# Reading a minibinder's interface with a metal-binding protein

The surface this binder covers joins a helix, an exposed strand edge and the loop leading into that strand. It belongs to a metal-binding protein from Actinomycetota. The binder, 85 residues long, lays its first helix across this patch and pairs its fourth strand with the target's strand edge.

Target sequence: MTCPCGHDEHRVPTTRDEIVAAMGLRNRLGDLLETVADDSSKWMSVMRCRECGRYWADDSLDSGHATLMFVYPIETGDPQAWLAQAQNVWA

Starting binder: QSIDEVGLLVAVEVAKLKYGDKIAEKDLELASKYFDTKNGSEQLSDNKWIVYLVSKKYGLLFAIILERNKKGEYKASLTVYDLNQ

Modelled complex:
């Protein structure tokens, strides 16, 4: 059975529609994801699913009035190392 | 600045991201006006709110989660629902 987070069902967004869907996914997953690493200089973090232990990026884009947050699945053995090398997907 | 006003501005920004210039601030209104609810927003915790907005023109409902940090900066994430299904 797949995890309720749906880690295998989602991907890194590459279009505007996918980014908006990833914002909705963030809302749907809610507290199922817990932050395990944070980089405030990029407005990014890595989160871990409380049920399956797999990792998600919490990524951002600046809209002027708020930072718009969205999530996508990642694969890493070291969330802090991943975050150190990561770049916002929508610059 | 009220949380409803922040939510409206965020909804406009996301609408422009997704739909381009065909949707504008005038096309959005708090859900309380559309659904006859008490409020357009609800506080979820000390630093987190949900704001609901509707576009009657496009049949869209925006559910916006806002989280404010110690500096007063907002993180936002939202879901767009098609009311016409």
């Amino acid at each position: 059975m797949t995890c309720p987070c749906g880690h295998d069902e989602h991907r890194v967004p590459t279009t505007r529609d996918e980014i908006v869907a990833a914002m909705g996914l963030r809302n749907r997953l809610g507290d199922l994801l817990e932050t395990v690493a944070d980089d405030s200089s990029k407005w990014m973090s890595v989160m871990r699913c409380r049920e399956c232990g797999r990792y998600w990026a919490d990524d951002s884009l600046d809209s002027g009035h708020a930072t718009l947050m969205f999530v996508y699945p990642i694969e890493t053995g070291d969330p802090q190392a991943w975050l150190a090398q990561a770049q916002n997907v929508w610059a | 600045q009220s949380i409803d006003e922040v939510g409206l501005l965020v909804a406009v920004e996301v609408a422009k991201l997704k739909y381009g210039d065909k949707i504008a601030e005038k096309d959005l209104e708090l859900a309380s006006k559309y659904f006859d609810t008490k409020n357009g927003s609800e506080q979820l915790s000390d630093n987190k709110w949900i704001v609901y907005l509707v576009s009657k023109k496009y049949g869209l409902l925006f559910a916006i989660i806002l989280e404010r940090n110690k500096k007063g900066e907002y993180k936002a994430s939202l879901t767009v629902y098609d009311l016409n299904q």

All structures and outcomes here are computed, so experiments might tell a different story. Each variant makes one binder mutation in the running best, which at first is the starting design.

## Variant 1: S77V

True or false: S77V strengthens binding to the target.

Prediction: False; binding gets weaker. On the binder's fourth strand, S77 hydrogen-bonds to target N27 and to the backbone of target M23 and M69. Valine has no hydroxyl and simply rests against target R26 and N27. The lost bonds may explain the drop, though other contacts also go, including binder K18's salt bridge to target D17.

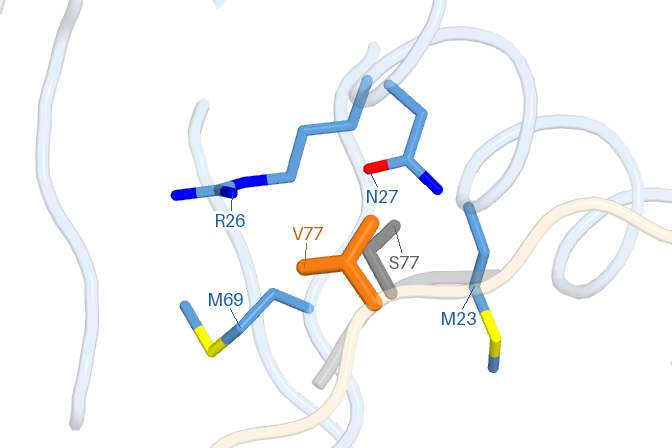
S77V, with the old side chain in gray, the new one in orange, and target M23, R26, N27 and M69 in blue. Dashes in these pictures mark polar contacts in a single prediction; only those that persist from model to model count as bonds in the text.

## Variant 2: L78F

Is binding to the target diminished in the L78F variant?

Prediction: Yes, diminished. Binder L78, next along the strand, shares a backbone hydrogen bond with target G24. The phenylalanine variant cannot be placed reliably on the target, so its contacts offer no explanation.

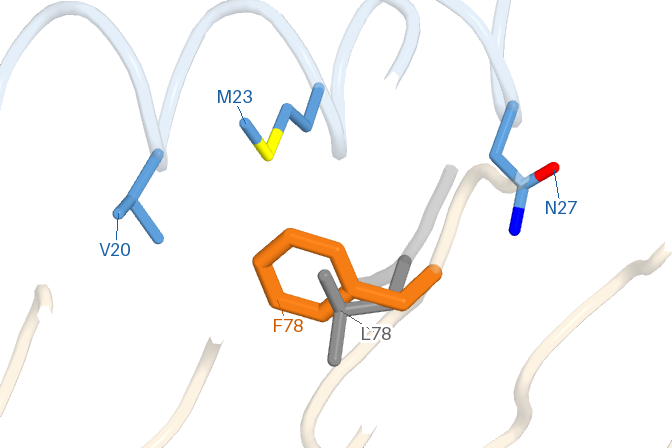
L78F beside target V20, M23 and N27.

## Variant 3: A63H

What about A63H: good idea or bad idea for binding?

Prediction: Good idea, affinity rises. On the binder's third strand, alanine and histidine alike only graze target N27. Binder S77 even loses two of its hydrogen bonds, to target N27 and M69, so the contacts do not account for the gain. A63H is carried forward.

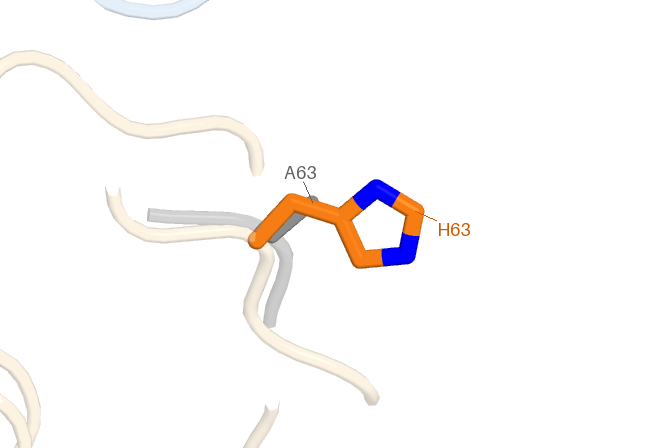
A63H, with no target residue near enough to be drawn.

## Variant 4: L78F on the A63H background

Assuming L78F were built with A63H in place, would it beat the running best at binding the target?

Prediction: Probably not; it would fall short. Here leucine lies against target M23 and makes the backbone bond to G24. Phenylalanine keeps both and also reaches target V20, which loses binder V14 and gains binder L17 as a neighbour. The larger ring may disturb how the binder's helix sits.

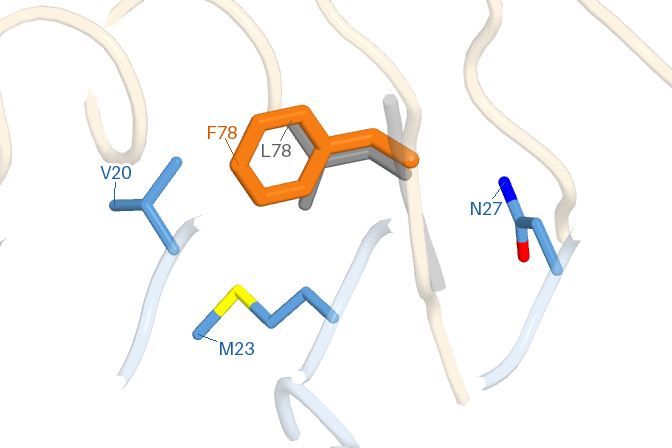
L78F on the A63H background, with target V20, M23 and N27.

## Variant 5: V14L

Does V14L strengthen the binder's hold on the target?

Prediction: No, binding gets far weaker. From the binder's first helix, valine touches both V20 and L68 of the target. Leucine retains only V20, while binder L17 picks up target W90. Both side chains are hydrophobic, so shape is the likely problem: the site seems to suit a short, beta-branched residue.

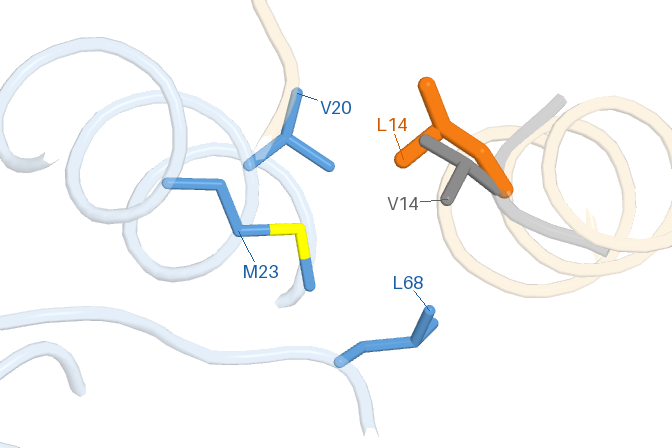
V14L among target V20, M23 and L68.

## Variant 6: N69I

True or false: N69I improves binding to the target.

Prediction: False; binding weakens. This third-strand position only brushes target W43, whether it holds asparagine or isoleucine. Elsewhere, binder Y74 leaves target A66, while binder L17 and S77 gain contacts with target V20 and R26, respectively. These mixed changes give no clear cause.

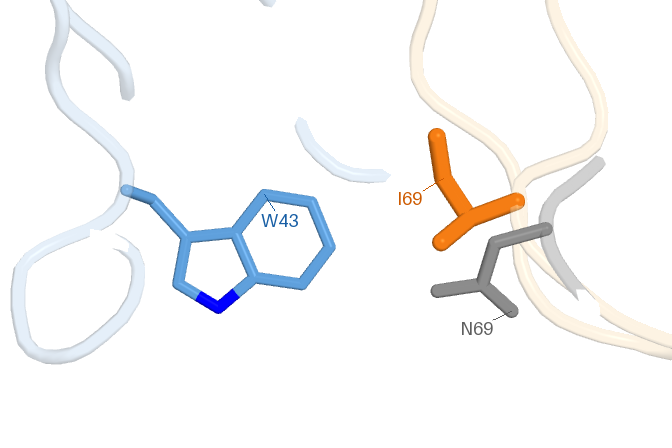
N69I next to target W43.

## Variant 7: L9K

Does the L9K variant show diminished binding?

Prediction: No, it is essentially undiminished. Leucine on the binder's first helix leans on H65 in the target's loop, and lysine does the same. The hydrocarbon stretch of lysine plausibly stands in for leucine. With no clear gain, the running best keeps L9.

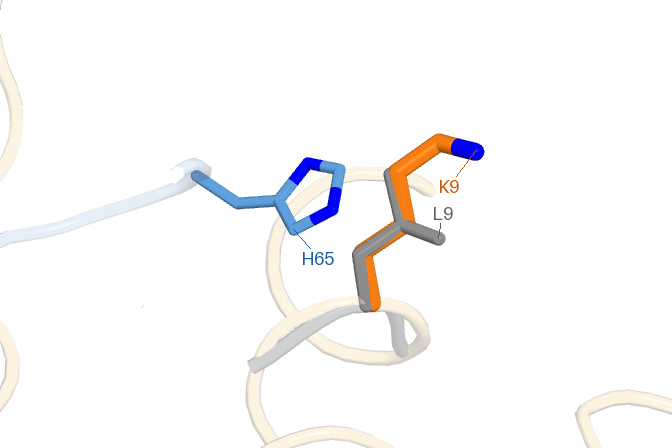
L9K alongside target H65.

## Variant 8: K18S

Now K18S: good idea or bad idea for binding?

Prediction: Bad idea; binding drops. K18, on the binder's first helix, forms a salt bridge with target D17 and lies against target V20. Serine is short and uncharged, and hardly reaches either. New contacts from binder V10 to target L68 and from binder L17 to target V20 apparently fail to compensate.

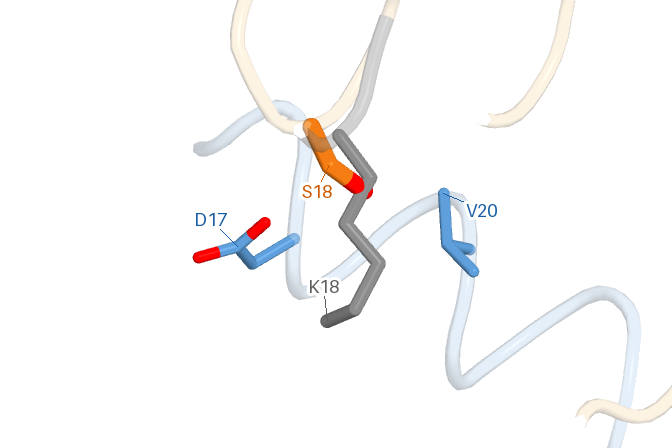
K18S with target D17 and V20.

## Variant 9: V80I

If the V80I variant were built, would it bind better than the running best?

Prediction: Most likely, yes. Isoleucine adds a carbon on the fourth strand, yet like valine it only skims target V20. The benefit may be indirect: binder V14 now meets target M23, binder S77 meets target R26, and the backbone of binder H63 hydrogen-bonds to target N27. The running best becomes A63H/V80I.

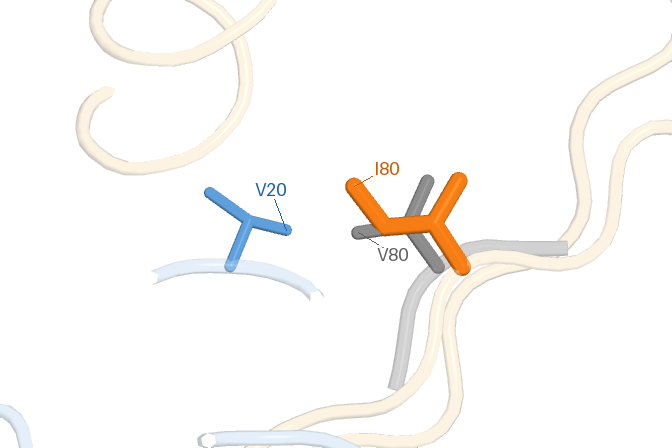
V80I near target V20.

## Variant 10: E13Q

Does E13Q strengthen binding to the target?

Prediction: No, binding stays about the same. Glutamate on the binder's first helix sits against S63 in the target's loop, and the similarly sized glutamine preserves that contact. The negative charge seems to matter little here. E13 stays.

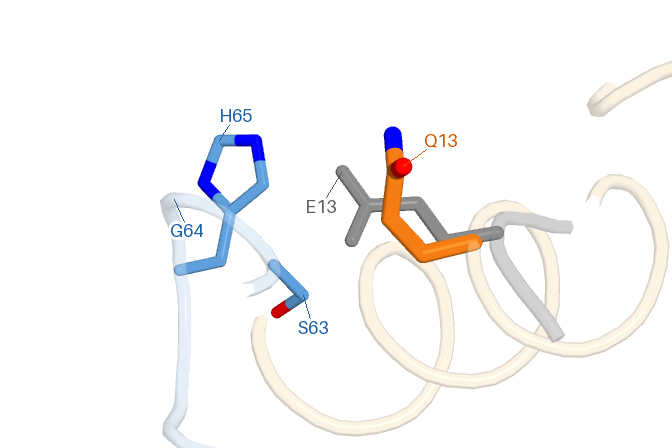
E13Q beside target S63, G64 and H65.

## Variant 11: K18Y

True or false: K18Y tightens binding to the target.

Prediction: False; binding gets much weaker. Tyrosine touches target D17 and V20, but cannot replace lysine's salt bridge to D17. Hydrogen bonds also shift, with binder S77 gaining bonds to target M23 and N27 as binder H63 loses its own to N27. Bulk seems a poor substitute for positive charge.

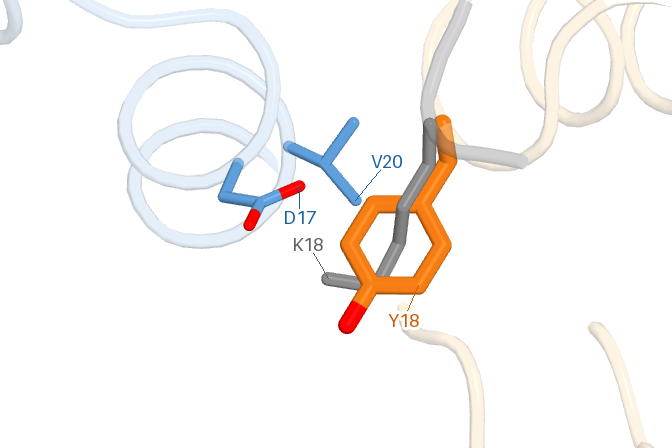
K18Y with target D17 and V20.

## Variant 12: L17Q

Is binding diminished in the L17Q variant?

Prediction: Yes, diminished. Leucine on the binder's first helix nestles against target V20 and L61. Glutamine makes only glancing contact with target R16, L61 and L68. A polar amide probably suits this largely hydrophobic patch less well.

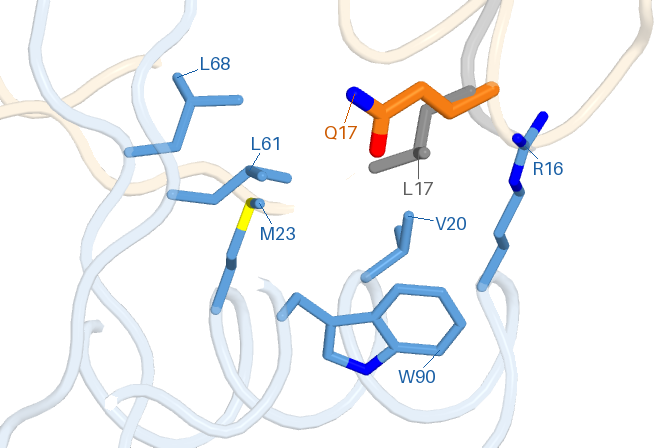
L17Q among target R16, V20, M23, L61, L68 and W90.

## Variant 13: K18N

And K18N: good idea or bad idea for binding?

Prediction: Bad idea; binding drops sharply. Asparagine keeps lysine's contact with target V20 but loses the salt bridge to D17, and binder V14 parts from target M23. Serine, tyrosine and asparagine differ widely in size, so the missing charge is the likeliest common cause of their losses.

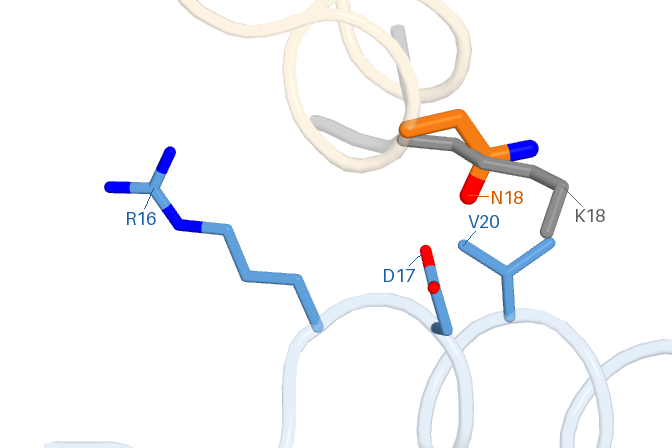
K18N with target R16, D17 and V20.

## Variant 14: I65Q

Assuming the I65Q variant were built, would it outdo the running best at binding?

Prediction: Probably not; they'd be even. From the binder's third strand, isoleucine and glutamine both rest on target N27. That polar partner appears to accept either a hydrocarbon or an amide neighbour. The running best keeps I65.

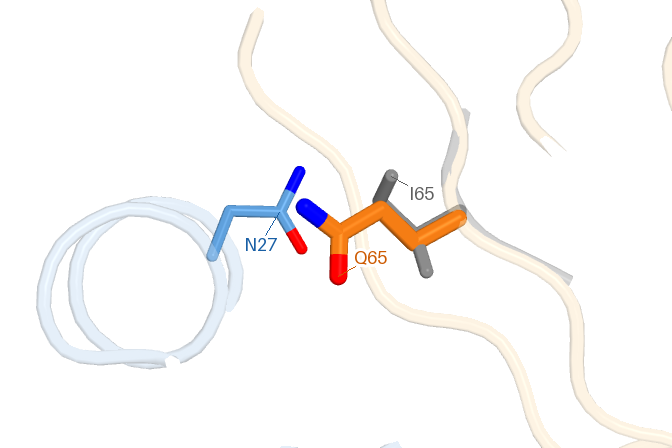
I65Q next to target N27.

## Variant 15: E13F

Does E13F make the binder bind more strongly?

Prediction: No, binding gets weaker. Phenylalanine keeps glutamate's contact with target S63 and adds target L61 and L68, while binder V14 loses target M23. Since neutral glutamine is tolerated here, the ring's bulk or lack of polarity is a likelier cause than the lost charge. Touching more of the target need not mean fitting it better.

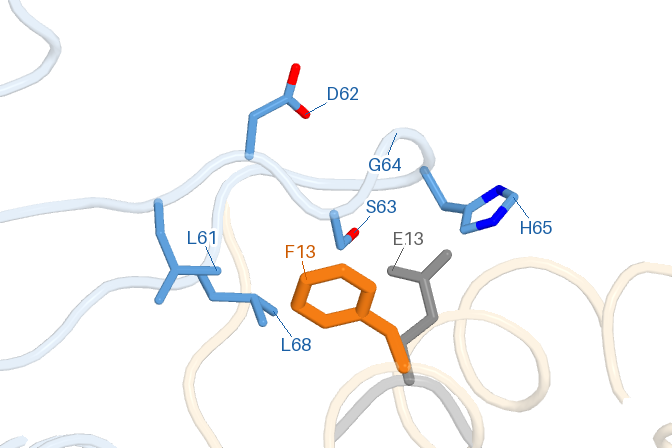
E13F with target L61, D62, S63, G64, H65 and L68.

## Variant 16: L78A

True or false: L78A strengthens binding to the target.

Prediction: True, binding improves greatly. Alanine keeps leucine's backbone hydrogen bond to target G24. Binder E67 gains a salt bridge with target R26, although binder V14 loses target V20 and M23, and binder H63 loses its bond to target N27. With phenylalanine faring worse, a reasonable inference is that a small side chain lets the strand settle better against the target's helix. L78A is kept.

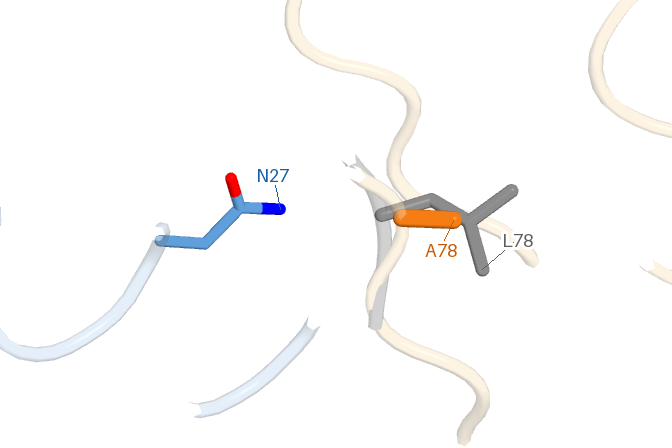
L78A near target N27.

## The overall best design

The best design is A63H/L78A/V80I. It is predicted to bind far better than the start, and its interface is modelled with confidence.

Final binder: QSIDEVGLLVAVEVAKLKYGDKIAEKDLELASKYFDTKNGSEQLSDNKWIVYLVSKKYGLLFHIILERNKKGEYKASATIYDLNQ

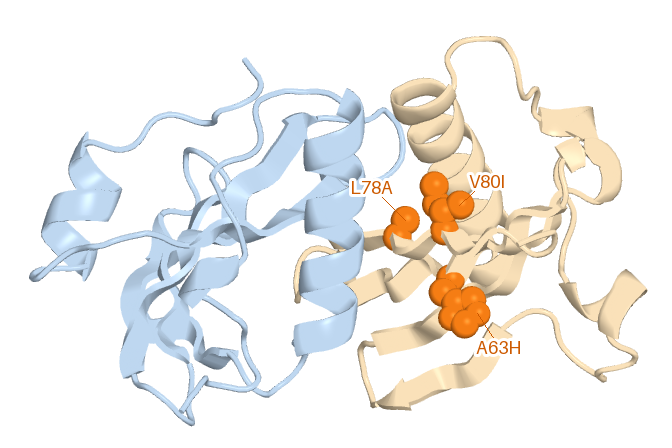
The final complex, with the target in pale blue, the binder in pale orange, and the side chains changed by A63H/L78A/V80I as orange spheres.

## What does this target want from a binder?

The predictions favor a strand held by its backbone: binder Y74 and A76 pair with the target's strand at T67 and M69, and binder A78 bonds to target G24. At binder position 78, alanine is preferred to leucine, and leucine to phenylalanine. Position 77 does better with serine than with valine; in the final model it hydrogen-bonds to target R26 and the backbone of M69. Around these, binder T79 bonds to target N27, binder E67 pairs with target R26, and binder E73 and K75 cover target W43, though no variant tests those four.

On the binder's helix, the predictions favor compact valine at 14 against target L68, hydrophobic leucine at 17 against target V20, and positively charged lysine at 18 opposite target D17. Histidine at binder position 63 and isoleucine at 80 help from the margins, perhaps indirectly. There is latitude for lysine at 9 and for glutamine at 13 or 65.

The binder changes to avoid, by these predictions, are removing the charge at 18, lengthening 14 to leucine, making 17 polar, placing phenylalanine at 13 or 78, and swapping the polar residues at 69 and 77 for branched hydrophobic ones.